# Fitting a nanobody to a Fusarium DOMON domain-containing protein

A protein surface that mixes exposed hydrocarbon with polar groups poses a double problem: a binder must cover the nonpolar side chains while leaving the polar ones either a hydrogen-bond partner or access to water. The site considered here, on a DOMON domain-containing protein from Fusarium, is such a surface, built from strands and loops.

Target sequence: MTTKTLNVRVSPPLIRQLNEQGFKLCFATGVQSSGRVNYNVIASTYNVAPNISIQWEDSYAIAGTMVTAATSMVDINLGQTYTLPQDFTNGTVNNDPSAPQDGFRFFNEAGSAAAIIYKRINGQNAPIYISAMAPLPPGTEDITPLSRVAVWFQRDVETSVMVSELHGASREMEMSWMTEANLEYTGSGVWVQS

Starting nanobody (VHH) sequence: EVQLVESGGGVVQPGGSLRLSCAASGFTFSSYKMSWVRQAPGKGPEWVSSIDGSDGKTLYADSVKGRFTISRDNSKNTLYLQMNSLRPEDTALYYCARDGTFKDNEYQPVSSQGTLVTVSS

Here is the predicted structure of the unmutated complex.
């Protein structure tokens, strides 16, 4: 089990200013589906502090949802398929040679449904991706979680808000070849890696 | 409090038209994808149509494409479904729905109670 860590430092003069203005540190991770990389869920938010540590594991869970209900999450590993049954009861996970080796297959038998992908972040299953509202009825979506992450500050934001695109002042980090990264926010949209 | 309240259902003859409305309150309407879902008697829910909040892109189920038109008015916090060329198989309870959110990492769906559309001779 590989744990990756992003440490964020905030320069001391900025902490009070950011908190008084209602900013939170936002964290999202990239997920590829249909050839497109998505950062469509703010997976976690943090109060601004001098040091913020975000740790995640390559440990995933999946659920299916329609606009009116969701199934319980179940653990899933890369190369497996989650089947959401026609009656919209809890889905099942099976090994599947046709599933992507670096991702998951969502197989929807319940008509128009979406997948929710969860990742273990700071010891909890946090949502990182929800598929488009209208996956094709009885069909598949192949979903690949990436080792790319993004952080930014945003006012008056909540965890799990769906977003259509990354915040313009976000700092992305490619974490495929490292287990720890250190960033400092020095103000005015400037991030320094150390 | 998040609320979705729909109206416009009723009884109509085959080939007729109806327009459903859904009034939204308690959240920033323009930030959310909105959907219509229907449930025919004795069957499971069926997604009908969705419209994005930011760019207004629309999607339709094959069963309604060309006959139904989804739209929204962000200034009035209202979602619409124009249903033309109605068929008996369109008879269902129609719900409007917003994309859900997460609370304590649990998905929280948001939908209305539903309005009945009956298409019969």

All structures and binding outcomes described here are computed rather than measured. Numbering is sequential along each chain and follows no antibody scheme. Target residues are always labelled as such, and all others belong to the binder.

In the starting model, F102 lies against target I116, P127 and S160, and Y107 against target T65, A70, I116 and I130. N105 hydrogen-bonds to the backbone of target N125 and touches target P127. Along one target loop, P45 meets target M66, V37 meets target V67, and P109 meets target T68 and A69. W47 rests on target A134, and D99 on target M162. Each mutant is made from the running best and compared with it.

## T to V at position 101

Against the target, the mutant with T to V at position 101 is predicted to perform far better than the starting design. Neither side chain makes a lasting target contact, so direct packing does not explain the gain.

Valine keeps the branched shape of threonine but replaces its hydroxyl with a methyl, and the binder settles into a different pose. S35 now reaches target V67, V37 reaches target T68, and W47 reaches target M133, while D99 leaves target M162, Y107 leaves target I130, and P109 leaves target A69. The benefit may come from this reseating. The substitution is carried forward.

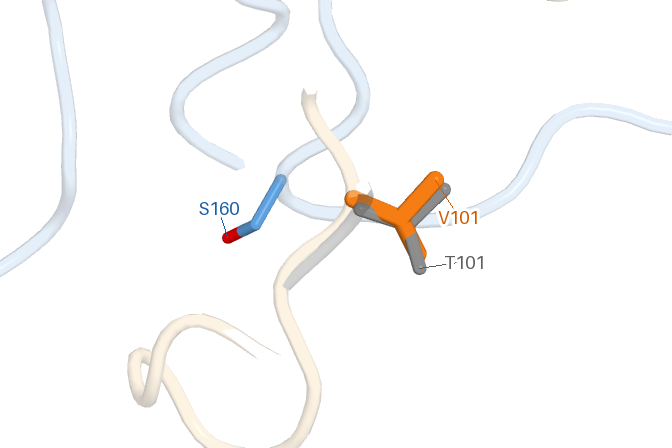
T to V at position 101 near target S160, with the old side chain in gray, the new one in orange and the target in blue. Here and below, any dashes link polar atoms that lie close in one sampled model; a bond that most other predictions lack is treated as absent in the text.

## P to T at position 109

If P is changed to T at position 109, binding is predicted to be poorer. Threonine keeps the contact with target T68, but Y107 loses target A69. Proline restricts its own backbone, and that stiffness may help to position the nearby tyrosine. Proline is retained.

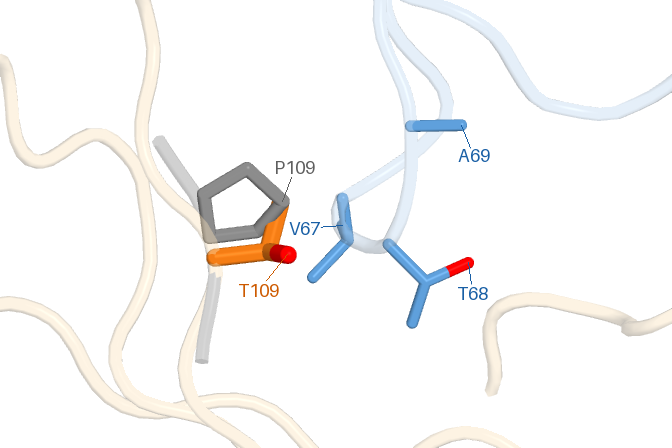
P to T at position 109, with target V67, T68 and A69.

## S to W at position 35

With S to W applied at position 35, modelled binding is greatly reduced. Tryptophan touches target V67, as serine does. D99 regains target M162 and P109 regains target A69, but V37 loses target T68, D99 loses target V67, and the hydrogen bond from S54 to target S164 disappears. The large indole probably crowds a position suited to a small side chain, and serine stays.

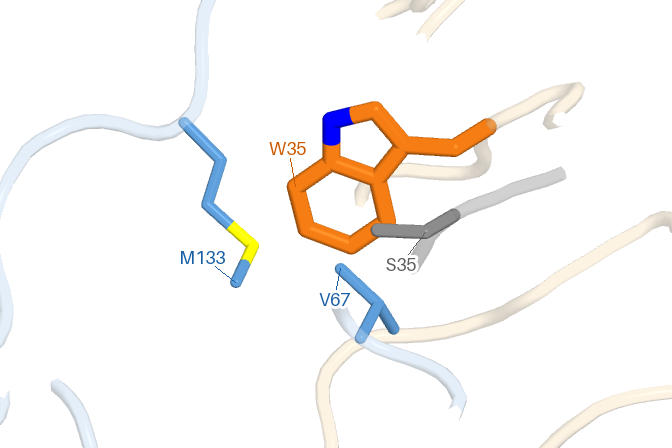
S to W at position 35, with target V67 and M133.

## S to R at position 31

The form with S to R at position 31 is predicted to perform far worse than the running best. Serine has no persistent partner on the target, whereas arginine donates a hydrogen bond to the backbone of target D156. Elsewhere, V37 loses target T68.

These changes hardly account for so large a decline. One possibility is that ordering and partly desolvating a long, charged side chain costs more than the new bond returns. The substitution is discarded.

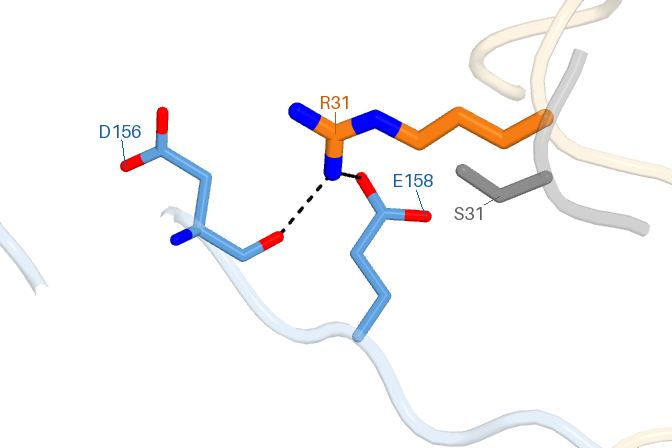
S to R at position 31, with target D156 and E158.

## P to L at position 109

If P is changed to L at position 109, binding is expected to be much poorer. Leucine leans on target V67 instead of target T68. F102 picks up target V41 and Y107 picks up target I130, but F102 parts from target Y118, D99 parts from target V67, and S54 no longer bonds to target S164.

As with threonine, losing the proline ring may loosen the backbone, and the longer side chain may add to the disturbance. Proline again stays.

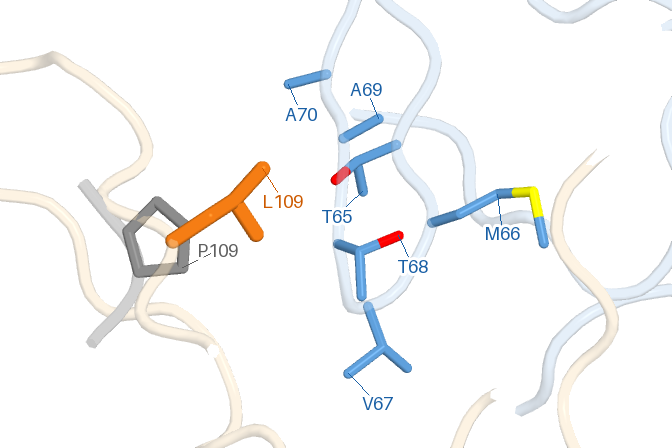
P to L at position 109, with target residues T65 through A70.

## G to V at position 100

With G to V applied at position 100, predicted binding is sharply reduced. Glycine only grazes target S160 and V161. The valine mutant cannot be placed on the target with confidence, so its contacts cannot be interpreted. A side chain that branches next to the backbone may distort this binder loop, but that is conjecture. The running best is unchanged.

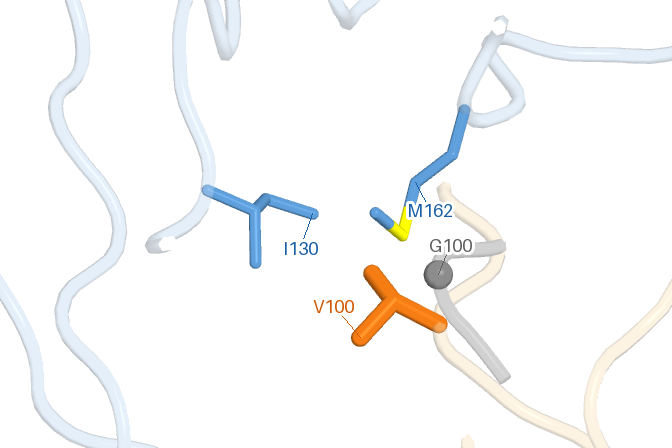
G to V at position 100, with target I130 and M162.

## D to Y at position 52

Against the target, the form with D to Y at position 52 is predicted to outperform the running best. Aspartate scarcely reaches target S164, while tyrosine lies along target M162, V163 and S164. An aromatic ring plausibly suits this partly nonpolar stretch better than a short carboxylate, which is costly to take out of water.

D55 replaces S54 as the hydrogen-bond partner of target S164, and W47 trades its packing against target S112 for a backbone hydrogen bond. The contact between S35 and target V67 fades. This mutant becomes the running best.

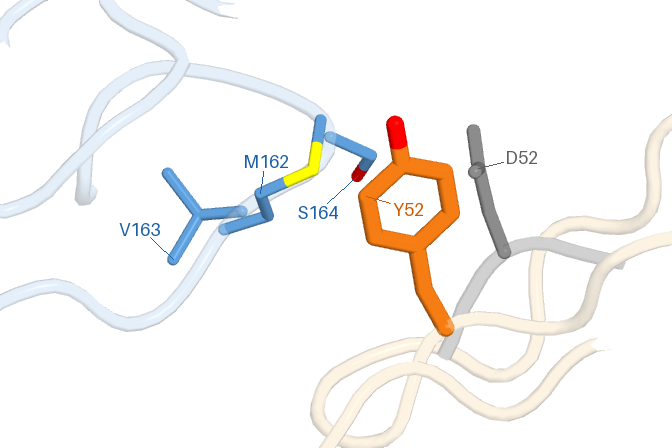
D to Y at position 52, with target M162, V163 and S164.

## S to H at position 35

If S is changed to H at position 35, computed binding is far poorer. Serine brushes target V67, but histidine finds no stable contact and the binder moves. New contacts appear, including A97 with target V67, while K33 loses target M162 and the hydrogen bonds linking Y32 to target E158 and W47 to target S112 break.

Histidine and tryptophan together suggest that there is too little room here for a ring. Serine is kept.

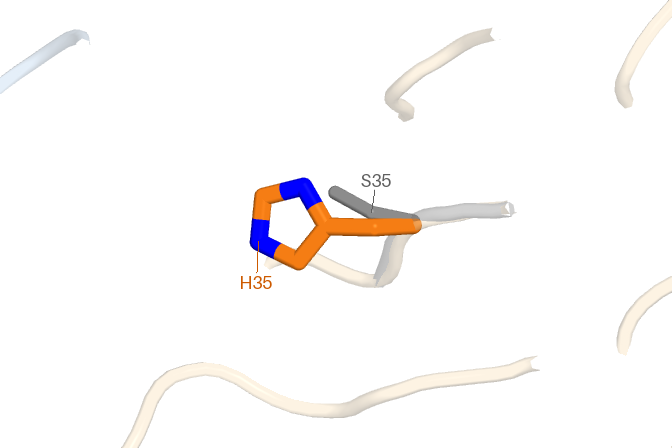
S to H at position 35, with the old binder laid onto the new pose and no target residue close enough to draw.

## G to A at position 53

With G to A applied at position 53, binding is expected to stay about the same. Neither residue engages the target consistently, so the added methyl appears to be tolerated without contributing. The running best keeps glycine.

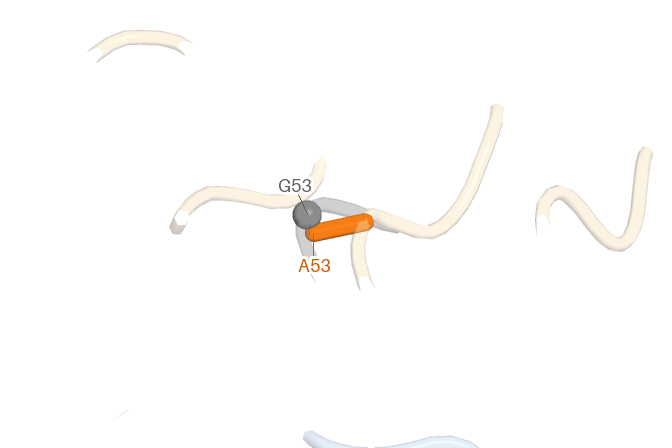
G to A at position 53, with no target residue close enough to draw.

## Y to S at position 107

The form with Y to S at position 107 is predicted to fall far below the running best. Tyrosine nestles among target T65, V67, A69, A70 and I116, and hydrogen-bonds to target T65 and the backbone of target V67. Serine holds none of these contacts.

The pose changes, bringing V101 against target P127 and I130 and taking F102 away from them. A hydroxyl alone seems insufficient: the ring probably supplies both the nonpolar surface and the reach needed for hydrogen bonding. Tyrosine is retained.

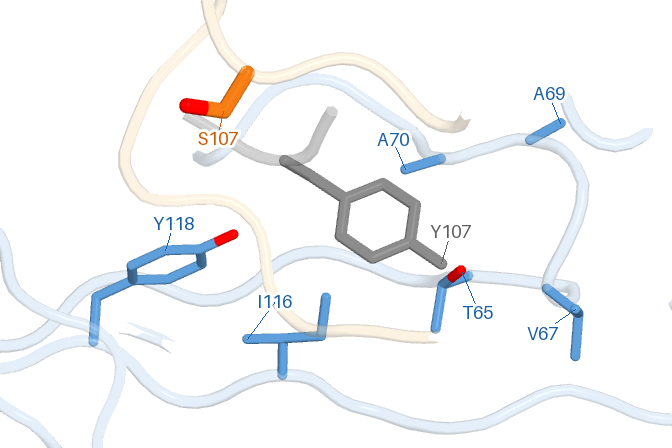
Y to S at position 107, with target T65, V67, A69, A70, I116 and Y118.

## G to P at position 100

If G is changed to P at position 100, binding is predicted to be weaker. Glycine now skims target I130, S160, V161 and M162, and proline makes firmer contact with target I130. T28 gains a hydrogen bond to target E158, but N105 lifts away from target A126 and P127.

Like valine, proline limits the available backbone conformations, which may misplace residues further along the loop. It is not carried forward.

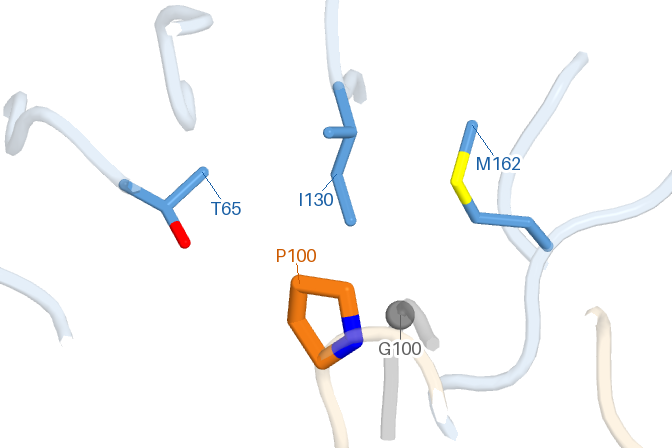
G to P at position 100, with target T65, I130 and M162.

## F to N at position 102

With F to N applied at position 102, modelled binding is reduced. Phenylalanine covers target I116, Y118, P127, I130 and S160, whereas asparagine keeps only a marginal contact with target S160.

V101 moves onto target P127 and S160, but Y107 loses its packing against target V67 and W47 loses its bond to target S112. A small polar amide is probably a poor match for this largely hydrophobic patch. Phenylalanine stays.

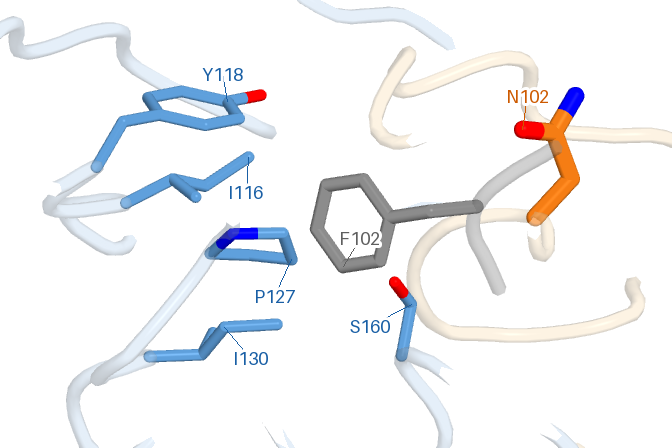
F to N at position 102, with target I116, Y118, P127, I130 and S160.

## P to W at position 109

Against the target, the form with P to W at position 109 is expected to perform far worse than the running best. Tryptophan keeps target T68 and adds target V67. However, D99 loses target V67, N105 loses target A126, and the backbone bond between W47 and target S112 is gone.

All the replacements for this proline fare worse, the bulky ones most of all, which suggests a need for a compact, rigid residue. The mutant is set aside.

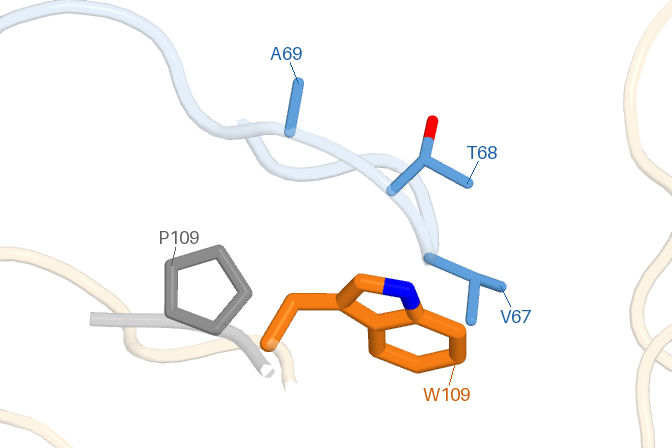
P to W at position 109, with target V67, T68 and A69.

## F to L at position 102

If F is changed to L at position 102, computed binding is poorer. Leucine touches target A70 and forms a backbone hydrogen bond with target Y118, but gives up the ring's packing across target I116, Y118, P127, I130 and S160. T28 engages target E158, while N105 loses target A126 and P127.

Hydrophobicity alone apparently falls short here, and the broad, flat shape of the ring may matter too. Phenylalanine is kept.

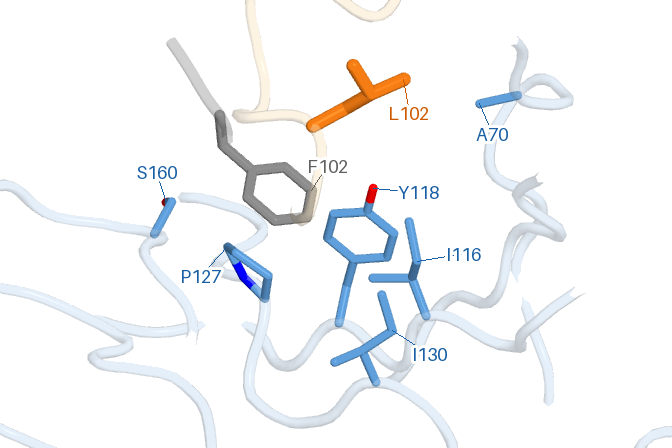
F to L at position 102, with target A70, I116, Y118, P127, I130 and S160.

## G to S at position 100

With G to S applied at position 100, predicted binding is enhanced. In place of glycine's glancing contacts, serine rests against target M162, with no other change evident at the interface.

Serine is small and unbranched, so it may fill a little space without the backbone restrictions of valine or proline. No hydrogen bond from it to the target is seen. This mutant becomes the running best.

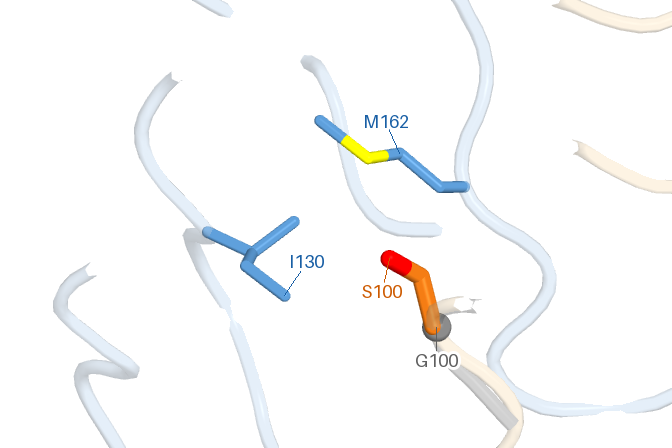
G to S at position 100, with target I130 and M162.

## F to S at position 102

The form with F to S at position 102 is predicted to perform far worse than the running best. Serine loses target I116 and only brushes target Y118, P127 and S160, all of which phenylalanine covers. N105 also loses its hydrogen bond to target Q124 and its contacts with target N125 and A126.

Gains elsewhere, including V101 against target I116, do not compensate. As with asparagine and leucine, the missing ring is the likely cause, and the substitution is discarded.

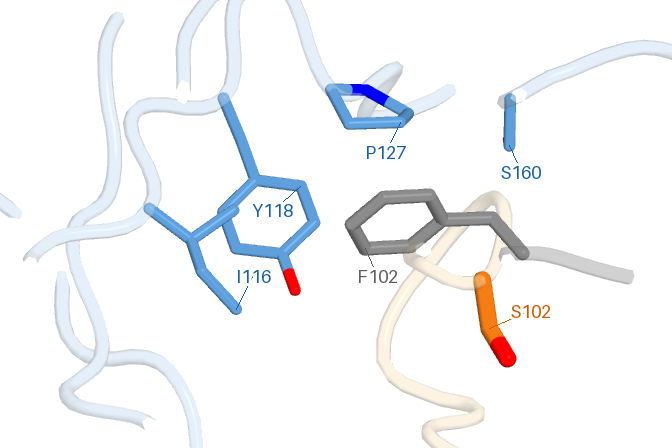
F to S at position 102, with target I116, Y118, P127 and S160.

## The final design

The best design overall combines T to V at position 101, D to Y at position 52 and G to S at position 100. It is predicted to bind far better than the starting nanobody, and its interface is modelled with confidence.

Final sequence: EVQLVESGGGVVQPGGSLRLSCAASGFTFSSYKMSWVRQAPGKGPEWVSSIYGSDGKTLYADSVKGRFTISRDNSKNTLYLQMNSLRPEDTALYYCARDSVFKDNEYQPVSSQGTLVTVSS

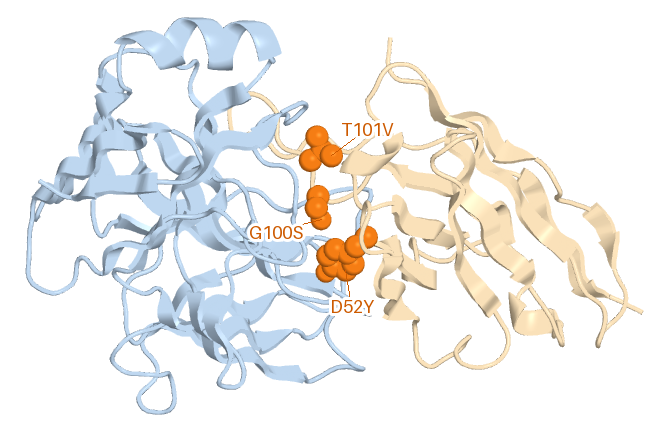
The final complex, with the target in pale blue, the binder in pale orange and the side chains that differ from the start as orange spheres.

## What this target wants from a binder

The predictions favor an interface carried by aromatic side chains. These are phenylalanine at position 102 over target I116, Y118 and P127, tyrosine at 107 for packing and hydrogen bonding around target T65 and V67, and tyrosine at 52 along target M162 and S164. In the final model, V37 and W47 add nonpolar cover over target V67, while Y32, D55 and N105 hydrogen-bond to target E158, S164 and Q124, respectively. D55 also lies near the like charge of target E165, a possible cost that remains untested.

Around these residues, the predictions favor compact side chains: serine at 35 and 100, proline at 109, and valine at 101, which seems to act indirectly. They disfavor rings at 35, valine or proline at 100, arginine at 31, replacing the proline at 109, and removing the aromatic ring at 102 or 107.